A glutamine on a strand of the YtkA-like domain from Alphaproteobacteria meets the antibody Fv studied here in two ways: the CDR-H3 loop both packs against it and hydrogen bonds to it. All structures and outcomes below come from prediction, not measurement, and real binding may differ.

Target sequence: MRVLAFLAGLSAAPALACAPDPDALALTPEATASLVAYATLAPGRLSQPFEMQLVFCGEDAPAIQRVEVSAIMPAHQHGMNYEPVVTALDDGRFSVSGMVFHMPGSWQVQVAAFGDGEPVFYTLEVEAR

Starting design: VH: QVQLVQSGGGVVQPGRSLKLSCLASGYNIEFSFMNWVKQRPGRGLEWIGRIDPKDGNTHYNQDFKDRFTISRDKSKNTLYLQMNSLRPEDTAVYYCARMFLNFFADWGQGTLVTVSS VL: DIQMTQSPSTLSASVGDRVTITCKASENINNKLSWYQQKPGKAPKLLIYGASKLYTGVPSRFSGSGSGTDFTLTISSLQPDDFATYYCGQFYDEPFTFGQGTKVEVK

Predicted complex (target, then binder):
């Protein structure tokens, strides 16, 4: 039972603290939330697609059913031209492909997590170039 | 839970001013795009403008920028709409709304403003 | 400014009917369109965002479709709670603009 108990606790015990990449940035929840969200991204050159990895940590992370991602410049004149594709991985982990920052400046990444209750909204500010 | 509770409406004479309030609870308005929307009786919805998260820059529909000003008080978690030089066509219900992911997720209950002689 | 044209302006329907409301944008707005329901004396309520995505808590009889300039809201089997006014709104470019509304009323 030690192996089964440790495997049964893998997503709940040592992974209760979940292990985001060392370079991950914490997202700011818009309201008080039990889920802490981390993003790993490296935009590179303007107008080049990049990937973002999302990790949600907390008791309710396995209950997330859908994640929506967008990014806008705060002036709201410049959103991303294409909608990124979000792919669910393991519990609380998501891969986001097709992110493109086509203009330099401050971007706000917007993340919505949908599960059993009200959606939880997160933001992350990223400077392009 | 998120709530937007509005106040500050009433009946006023043309040329007067009103300041509408929208108190947010369950989230911090400093981190949200907050909007005002006008609806005249039996008419559709008109976007007035918004205030940006953090730096508080404001953006307006040109139809309203001359007489209407959006502001907030972060310490009170409250959004404001200052309406000056009111006219009969300003008679409407005014809504505050929180925007996320290009949609209005949460709306206040609306505030009736009546401008009549 | 982007004009949003809804049709019809008024629709008479019975419980159980399939209801279709259209919204046309004067220029391409990609999928930056939302649908709202409003009952008398109440604030609008979000139904659909991103043209086709159902907001949480909204019954599955509501659906949205379209992209670019032509969009449709469908109620697959009208219920008594669905008699209301419906608005589309575009969030592609400021000023954000809405259709004039479609009132769905009892036949």
């Amino acid at each position: 039972m030690r192996v089964l108990a440790f495997l049964a606790g893998l997503s709940a015990a040592p992974a209760l603290a979940c292990a985001p990449d060392p370079d991950a940035l914490a997202l700011t929840p818009e309201a008080t939330a039990s889920l802490v969200a981390y993003a790993t991204l490296a935009p590179g050159r303007l107008s080049q697609p990049f990937e973002m990895q999302l990790v949600f940590c907390g008791e309710d992370a396995p209950a997330i059913q859908r994640v929506e991602v967008s990014a806008i410049m705060p002036a709201h004149q410049h959103g991303m031209n294409y909608e990124p594709v979000v792919t669910a991985l393991d519990d609380g982990r998501f891969s986001v492909s097709g992110m493109v920052f086509h203009m330099p400046g401050s971007w706000q990444v917007q993340v919505a997590a949908f599960g059993d209750g009200e959606p939880v909204f997160y933001t992350l500010e990223v400077e392009a170039r | 839970q998120v709530q937007l509770v509005q106040s500050g409406g009433g009946v006023v004479q043309p040329g007067r001013s009103l300041k509408l309030s929208c108190l947010a609870s369950g989230y911090n308005i400093e981190f949200s795009f907050m909007n005002w929307v006008k609806q005249r009786p039996g008419r559709g919805l008109e976007w007035i403008g918004r205030i940006d998260p953090k730096d508080g820059n404001t953006h307006y529909n040109q139809d309203f920028k001359d007489r209407f000003t959006i502001s907030r008080d972060k310490s009170k978690n409250t959004l404001y709409l200052q309406m000056n030089s009111l006219r009969p066509e300003d008679t409407a219900v005014y809504y505050c709304a929180r925007m996320f992911l290009n949609f209005f997720a949460d709306w206040g209950q609306g505030t009736l403003v009546t401008v009549s002689s | 400014d982007i004009q949003m044209t809804q049709s019809p302006s008024t629709l008479s329907a019975s419980v159980g009917d399939r209801v279709t409301i259209t919204c046309k944008a004067s220029e391409n707005i990609n999928n930056k369109l939302s649908w709202y329901q409003q009952k008398p004396g109440k604030a609008p309520k979000l139904l659909i965002y991103g043209a086709s995505k159902l907001y949480t808590g909204v019954p599955s009889r509501f659906s949205g479709s379209g992209s670019g300039t032509d969009f449709t809201l469908t109620i697959s089997s009208l219920q008594p709670d669905d008699f209301a006014t419906y608005y589309c709104g575009q969030f592609y470019d400021e000023p954000f603009t809405f259709g004039q509304g479609t009132k769905v009323e009892v036949k």

Numbering is sequential along each chain. Antibody residues are marked VH or VL, and unmarked residues, such as that glutamine, Gln110, belong to the target. The starting design is the first lead.

## Trial 1: VH 102

VH N102F, in CDR-H3, is computed to leave binding level with the current lead. The asparagine only grazes Ser70, whereas phenylalanine packs against Ser70, Ile72 and Gly79. The ring fits, but its added contacts bring no clear benefit.

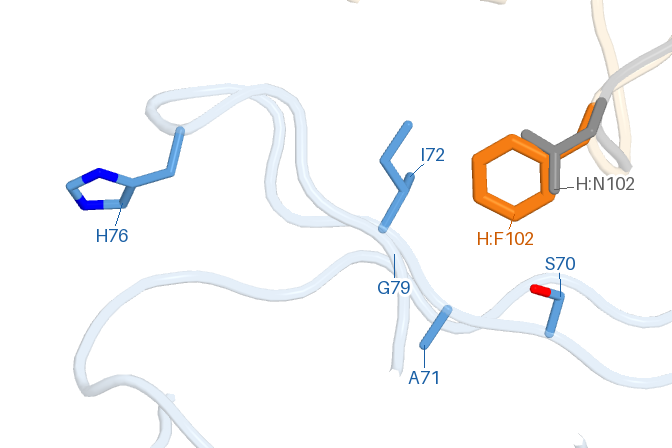
VH N102F near target Ser70, Ile72 and Gly79, with the old side chain gray, the new one orange and target residues blue. These views use one predicted model apiece and draw its polar contacts as dashes; the text counts only contacts that most of the models share.

## Trial 2: VH 33, VL 49 and 94

After VH F33D with VL Y49Q/E94Y, the antibody is predicted to bind more loosely. Aspartate gives up the packing of VH Phe33 on Ile72 and Pro74, a nonpolar patch ill suited to a charge. VL Gln49 keeps the tyrosine's hydrogen bond to Glu68 but not that to Arg66, while VL Tyr94 gains contact with Gln77. Lost nonpolar packing is a plausible cause, though it is not isolated.

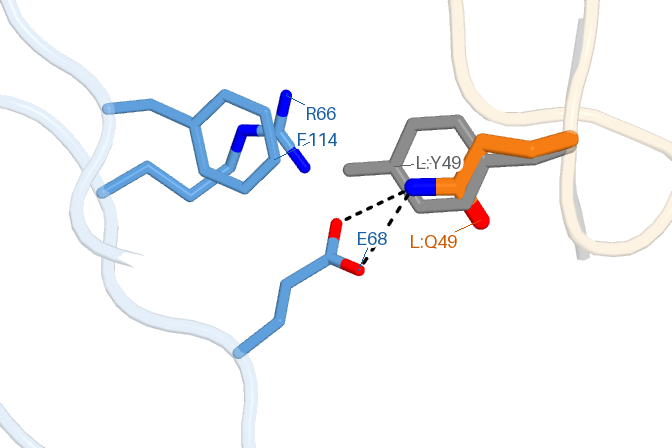
VL Y49Q beside target Arg66, Glu68 and Phe114.

## Trial 3: VH 50, VL 49 and 55

With VH R50N and VL Y49E/Y55R, the predicted hold on the target is far looser than the current lead's. No reliable complex emerges. In the lead, VH Arg50 hydrogen bonds to the Pro74 backbone, VL Tyr49 to Arg66 and Glu68, and VL Tyr55 rests on Phe114 and Pro119. Placing a carboxylate beside Glu68 and a charge against nonpolar residues could both be costly.

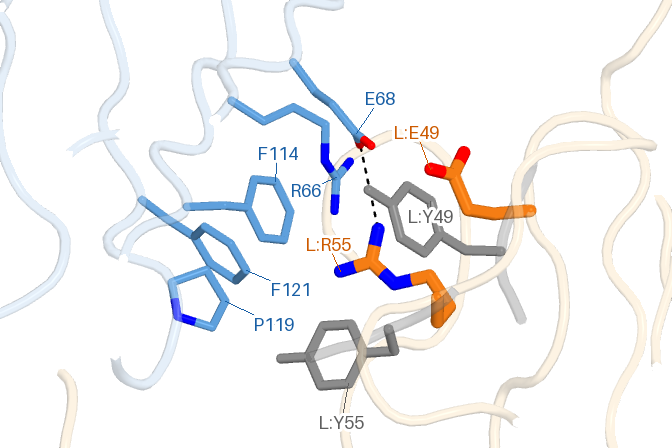
VL Y49E/Y55R with target Arg66, Glu68, Phe114 and Pro119.

## Trial 4: VH 31 and 102, VL 30

Given VH F31I/N102Y and VL N30S, affinity is expected to stay put. VH Ile31 packs on Glu30, which the phenylalanine only brushes, and VH Tyr102 hydrogen bonds to Ser70. VL Ser30 drops a marginal contact with Asn81. These small adjustments appear tolerated together.

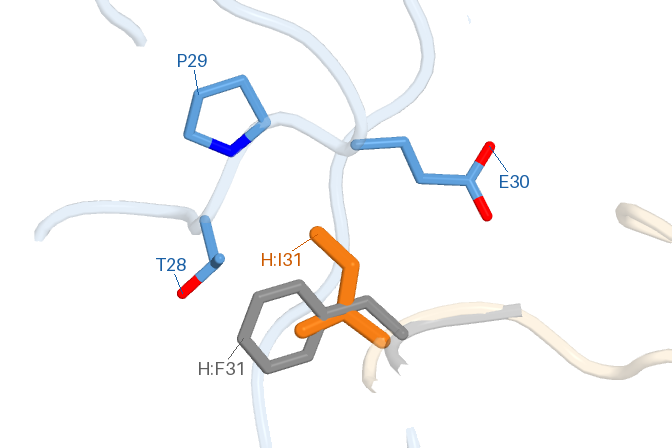
VH F31I beside target Thr28, Pro29 and Glu30.

## Trial 5: VH 53

The antibody with VH P53F is predicted to bind about as avidly as the current lead. This CDR-H2 proline scarcely reaches Gln108, and phenylalanine finds no steady partner. Added bulk probably counts for little when it does not meet the target.

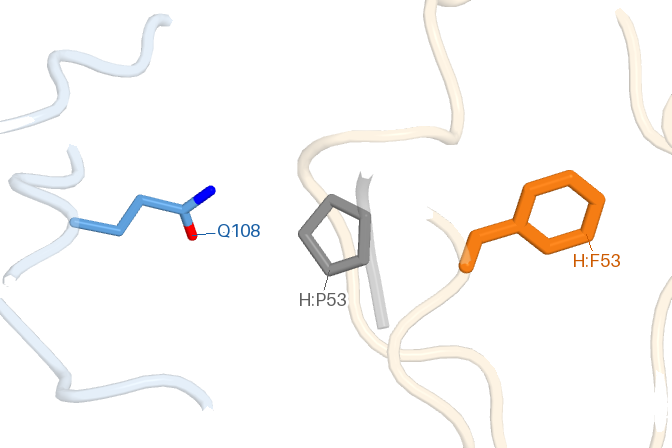
VH P53F near target Gln108.

## Trial 6: VH 52

For VH D52V, the model predicts essentially unaltered binding. Valine packs on Pro74, which the aspartate merely skims, but VH Phe33 loses its own contact with that proline. One nonpolar contact seems to replace another.

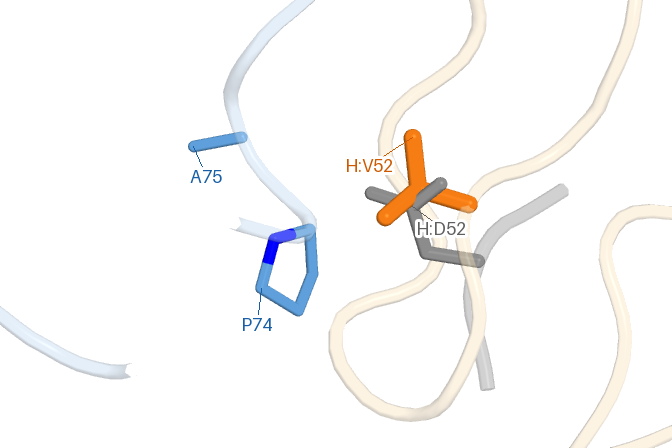
VH D52V beside target Pro74 and Ala75.

## Trial 7: VL 49

The computed effect of the framework change VL Y49N is neutral. Asparagine retains a hydrogen bond to Glu68 but loses the tyrosine's packing there and its bond to Arg66. The salt bridge from VL Lys53 to Glu68 also goes, suggesting that parts of this polar network are dispensable.

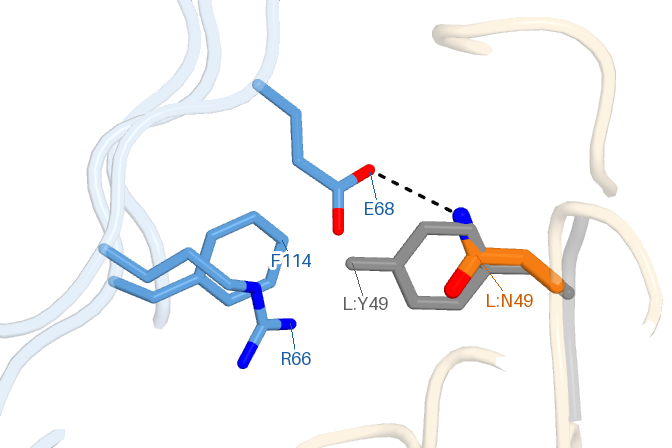
VL Y49N with target Arg66, Glu68 and Phe114.

## Trial 8: VH 26 and 100, VL 49

After VH G26D/F100I with VL Y49F, the antibody is expected to bind as before. VH Ile100 keeps the phenylalanine's contacts with Gln110 and Phe121 but not Val111. VL Phe49, lacking a hydroxyl, packs on Glu68 and Phe114 without hydrogen bonding, and VH 26 stays marginal to Ala31. A smaller hydrophobic side chain seems acceptable at VH 100, perhaps helped by VH Leu101 extending to Ala112 and Phe121.

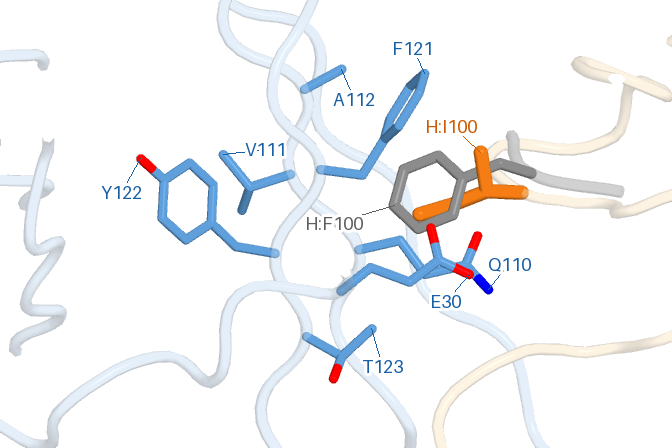
VH F100I among target Gln110, Val111 and Phe121.

## Trial 9: VH 101

Judged against the current lead, VH L101R has a far weaker predicted grip. The leucine, in CDR-H3, packs on Ser70 and Gln110 while its backbone hydrogen bonds to Gln110. With arginine, the model cannot place the antibody with confidence. This single change suggests that a long, charged side chain is hard to accommodate against these strands, even with Glu68 nearby.

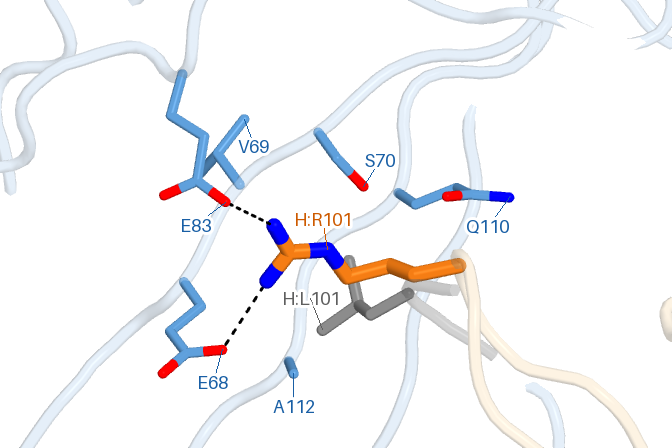
VH L101R with target Glu68, Ser70, Gln110 and Ala112.

## Trial 10: VH 52, 98 and 101

With VH D52W/R98N/L101E, affinity is expected to fall steeply. VH Trp52 gains packing on Ile72, Pro74 and Gln108. However, VH Asn98 loses the arginine's salt bridge to Glu30 and contact with Phe121, and VH Glu101 keeps Ser70 but releases Gln110. The CDR-H3 losses may outweigh the new ring, though their shares cannot be separated.

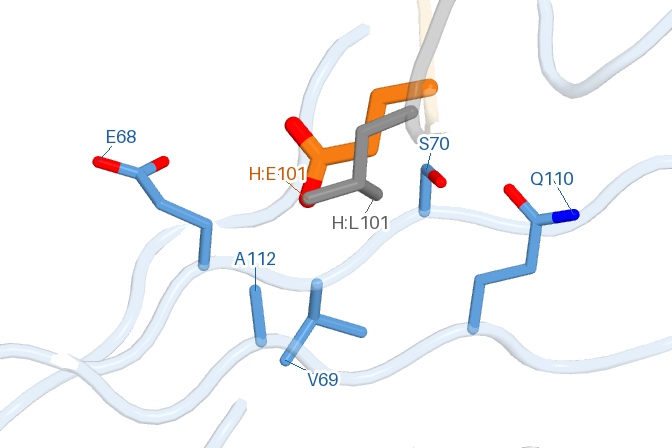
VH L101E near target Ser70, Gln110 and Ala112.

## Trial 11: VH 32 and 52, VL 31

The antibody with VH S32I/D52N and VL N31P is predicted to bind more avidly than the current lead, and it takes over that role. VH Ile32 forfeits the serine's hydrogen bond to Glu30, VL Pro31 forfeits the asparagine's to Glu83, and VH Asn52 remains marginal to Pro74. Meanwhile VH Phe31 settles against Pro29, Glu30 and Phe121. The changed residues' own contacts do not explain the gain, which may reflect loop repositioning or one less negative charge facing an acidic site.

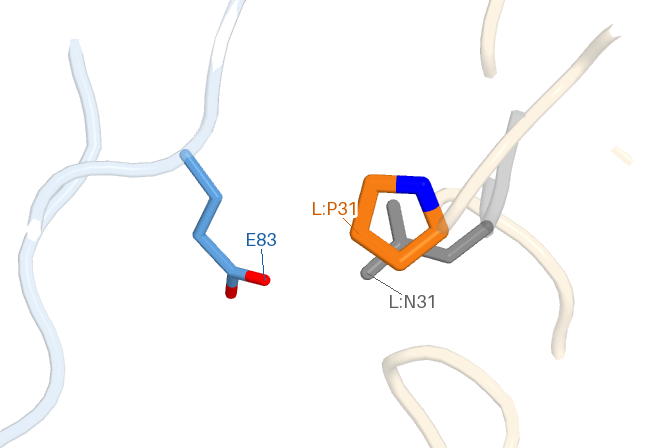
VL N31P beside target Glu83.

## Trial 12: VH 98 and 101, VL 49

For VH R98V/L101F with VL Y49L, the model predicts severely impaired binding. It finds no dependable arrangement of the complex. Valine cannot form the salt bridge to Glu30, and VL Leu49 cannot hydrogen bond to Arg66 or Glu68. Phenylalanine may also crowd the space where VH Leu101 now lies against Glu68, Val69, Ser70, Gln110 and Ala112.

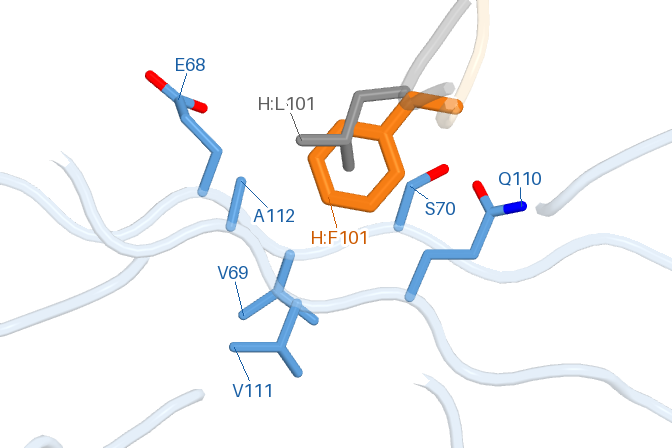
VH L101F with target Glu68, Val69, Ser70, Gln110 and Ala112.

## Trial 13: VH 100 and 101, VL 53

VH F100Q/L101F with VL K53N is computed to be strongly unfavorable for binding. VH Gln100 hydrogen bonds to Glu30 and keeps Phe121 but leaves Gln110, Val111 and Thr123. VH Phe101 touches more residues than leucine, yet loses the backbone bond to Gln110. VL Asn53 gives up salt bridges to Glu68 and Glu83. Broader contact apparently cannot make up for these combined losses.

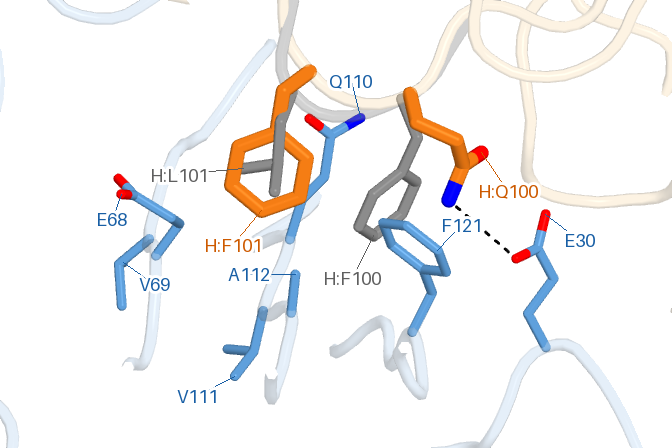
VH F100Q/L101F among target Glu30, Gln110, Val111 and Phe121.

## Trial 14: VH 52

After VH N52Y, the antibody is predicted to bind more tightly, and this variant becomes the current lead. Where asparagine hardly reaches Pro74, tyrosine packs on Pro74 and Gln108 and hydrogen bonds to Gln108 and Glu125. A ring tipped with a hydroxyl suits a nonpolar spot with polar neighbors, which may explain why valine achieved less.

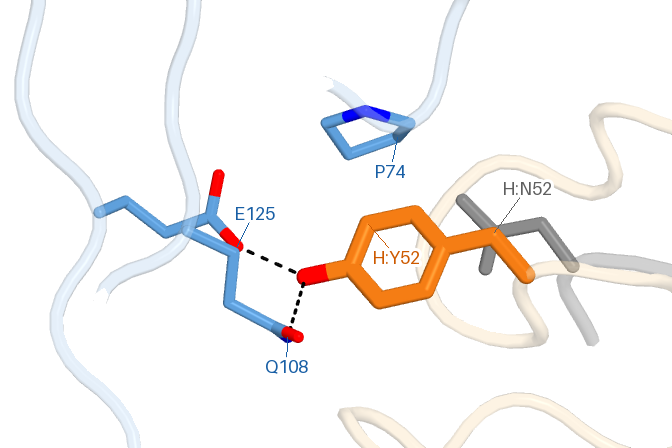
VH N52Y with target Pro74, Gln108 and Glu125.

## Trial 15: VH 52, VL 32 and 94

With VH Y52D and VL K32L/E94P, the modelled hold is much looser than the current lead's. VH Asp52 touches Pro74 but loses the bonds to Gln108 and Glu125, and VL Leu32 loses the lysine's bond to the Met80 backbone. VL Pro94 packs on Gln77, as the glutamate does. Removing the tyrosine probably contributes, although the VL changes may too.

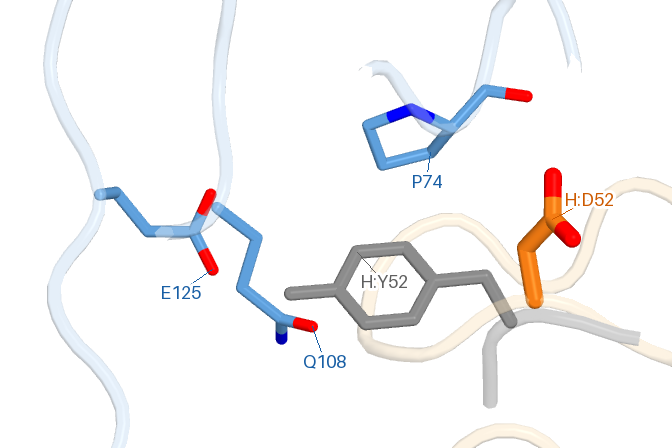
VH Y52D near target Pro74, Gln108 and Glu125.

## Trial 16: VH 50 and 102, VL 94

Given VH R50I/N102F and VL E94P, affinity is expected to increase, making this the current lead. VH Ile50 trades the arginine's hydrogen bonds to the Pro74 and His76 backbone for packing on Gln77, which VL Pro94 also touches. VH Asn57 now bonds to the Pro74 backbone and VH His59 to Gln77. VH Phe102, replacing a barely engaged asparagine, covers Ser70, Ala71, Ile72, His78 and Gly79. Since N102F alone was neutral in trial 1, any benefit from it seems to depend on other changes.

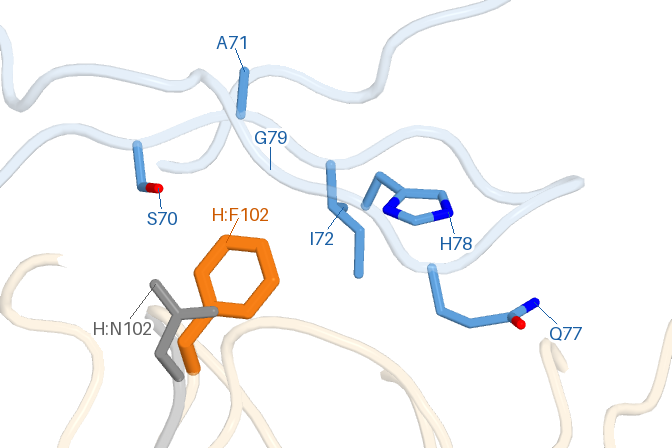
VH N102F with target Ser70, Ala71, Ile72, His78 and Gly79.

## What the target favors

The best design overall comes from trial 16 and carries VH S32I/R50I/D52Y/N102F and VL N31P/E94P. Its interface is modelled with confidence, and it is predicted to bind far better than the starting design.

Final design: VH: QVQLVQSGGGVVQPGRSLKLSCLASGYNIEFIFMNWVKQRPGRGLEWIGIIYPKDGNTHYNQDFKDRFTISRDKSKNTLYLQMNSLRPEDTAVYYCARMFLFFFADWGQGTLVTVSS VL: DIQMTQSPSTLSASVGDRVTITCKASENINPKLSWYQQKPGKAPKLLIYGASKLYTGVPSRFSGSGSGTDFTLTISSLQPDDFATYYCGQFYDPPFTFGQGTKVEVK

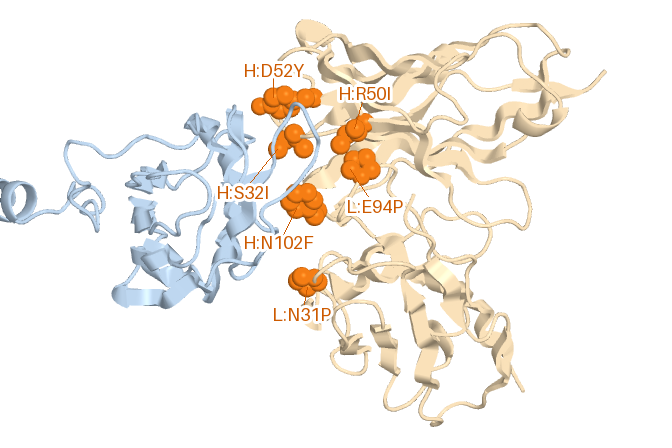
The whole final complex, with the target pale blue, the antibody pale orange and side chains that differ from the start as orange spheres.

The predictions favor a hydrophobic CDR-H3 against the target's strands: leucine at VH 101, with its backbone bonded to Gln110, and phenylalanine or perhaps isoleucine at VH 100, beside Phe121. Tyrosine at VH 52, linking Pro74 to Gln108 and Glu125, is the best-supported single gain.

On evidence from combined changes, they also favor keeping VH Arg98 paired with Glu30, VH Phe33 on Ile72 and Pro74, and VL Lys32 bonded to Met80. Nonpolar side chains at VH 50, VH 102 and VL 94 together suit the loop around Gln77. VH 53 and VL 49 allow some latitude.

The changes to avoid, by these predictions, are charge or extra bulk at VH 101, loss of the Glu30 salt bridge, and polar replacements for the rings that cover the target's nonpolar patches.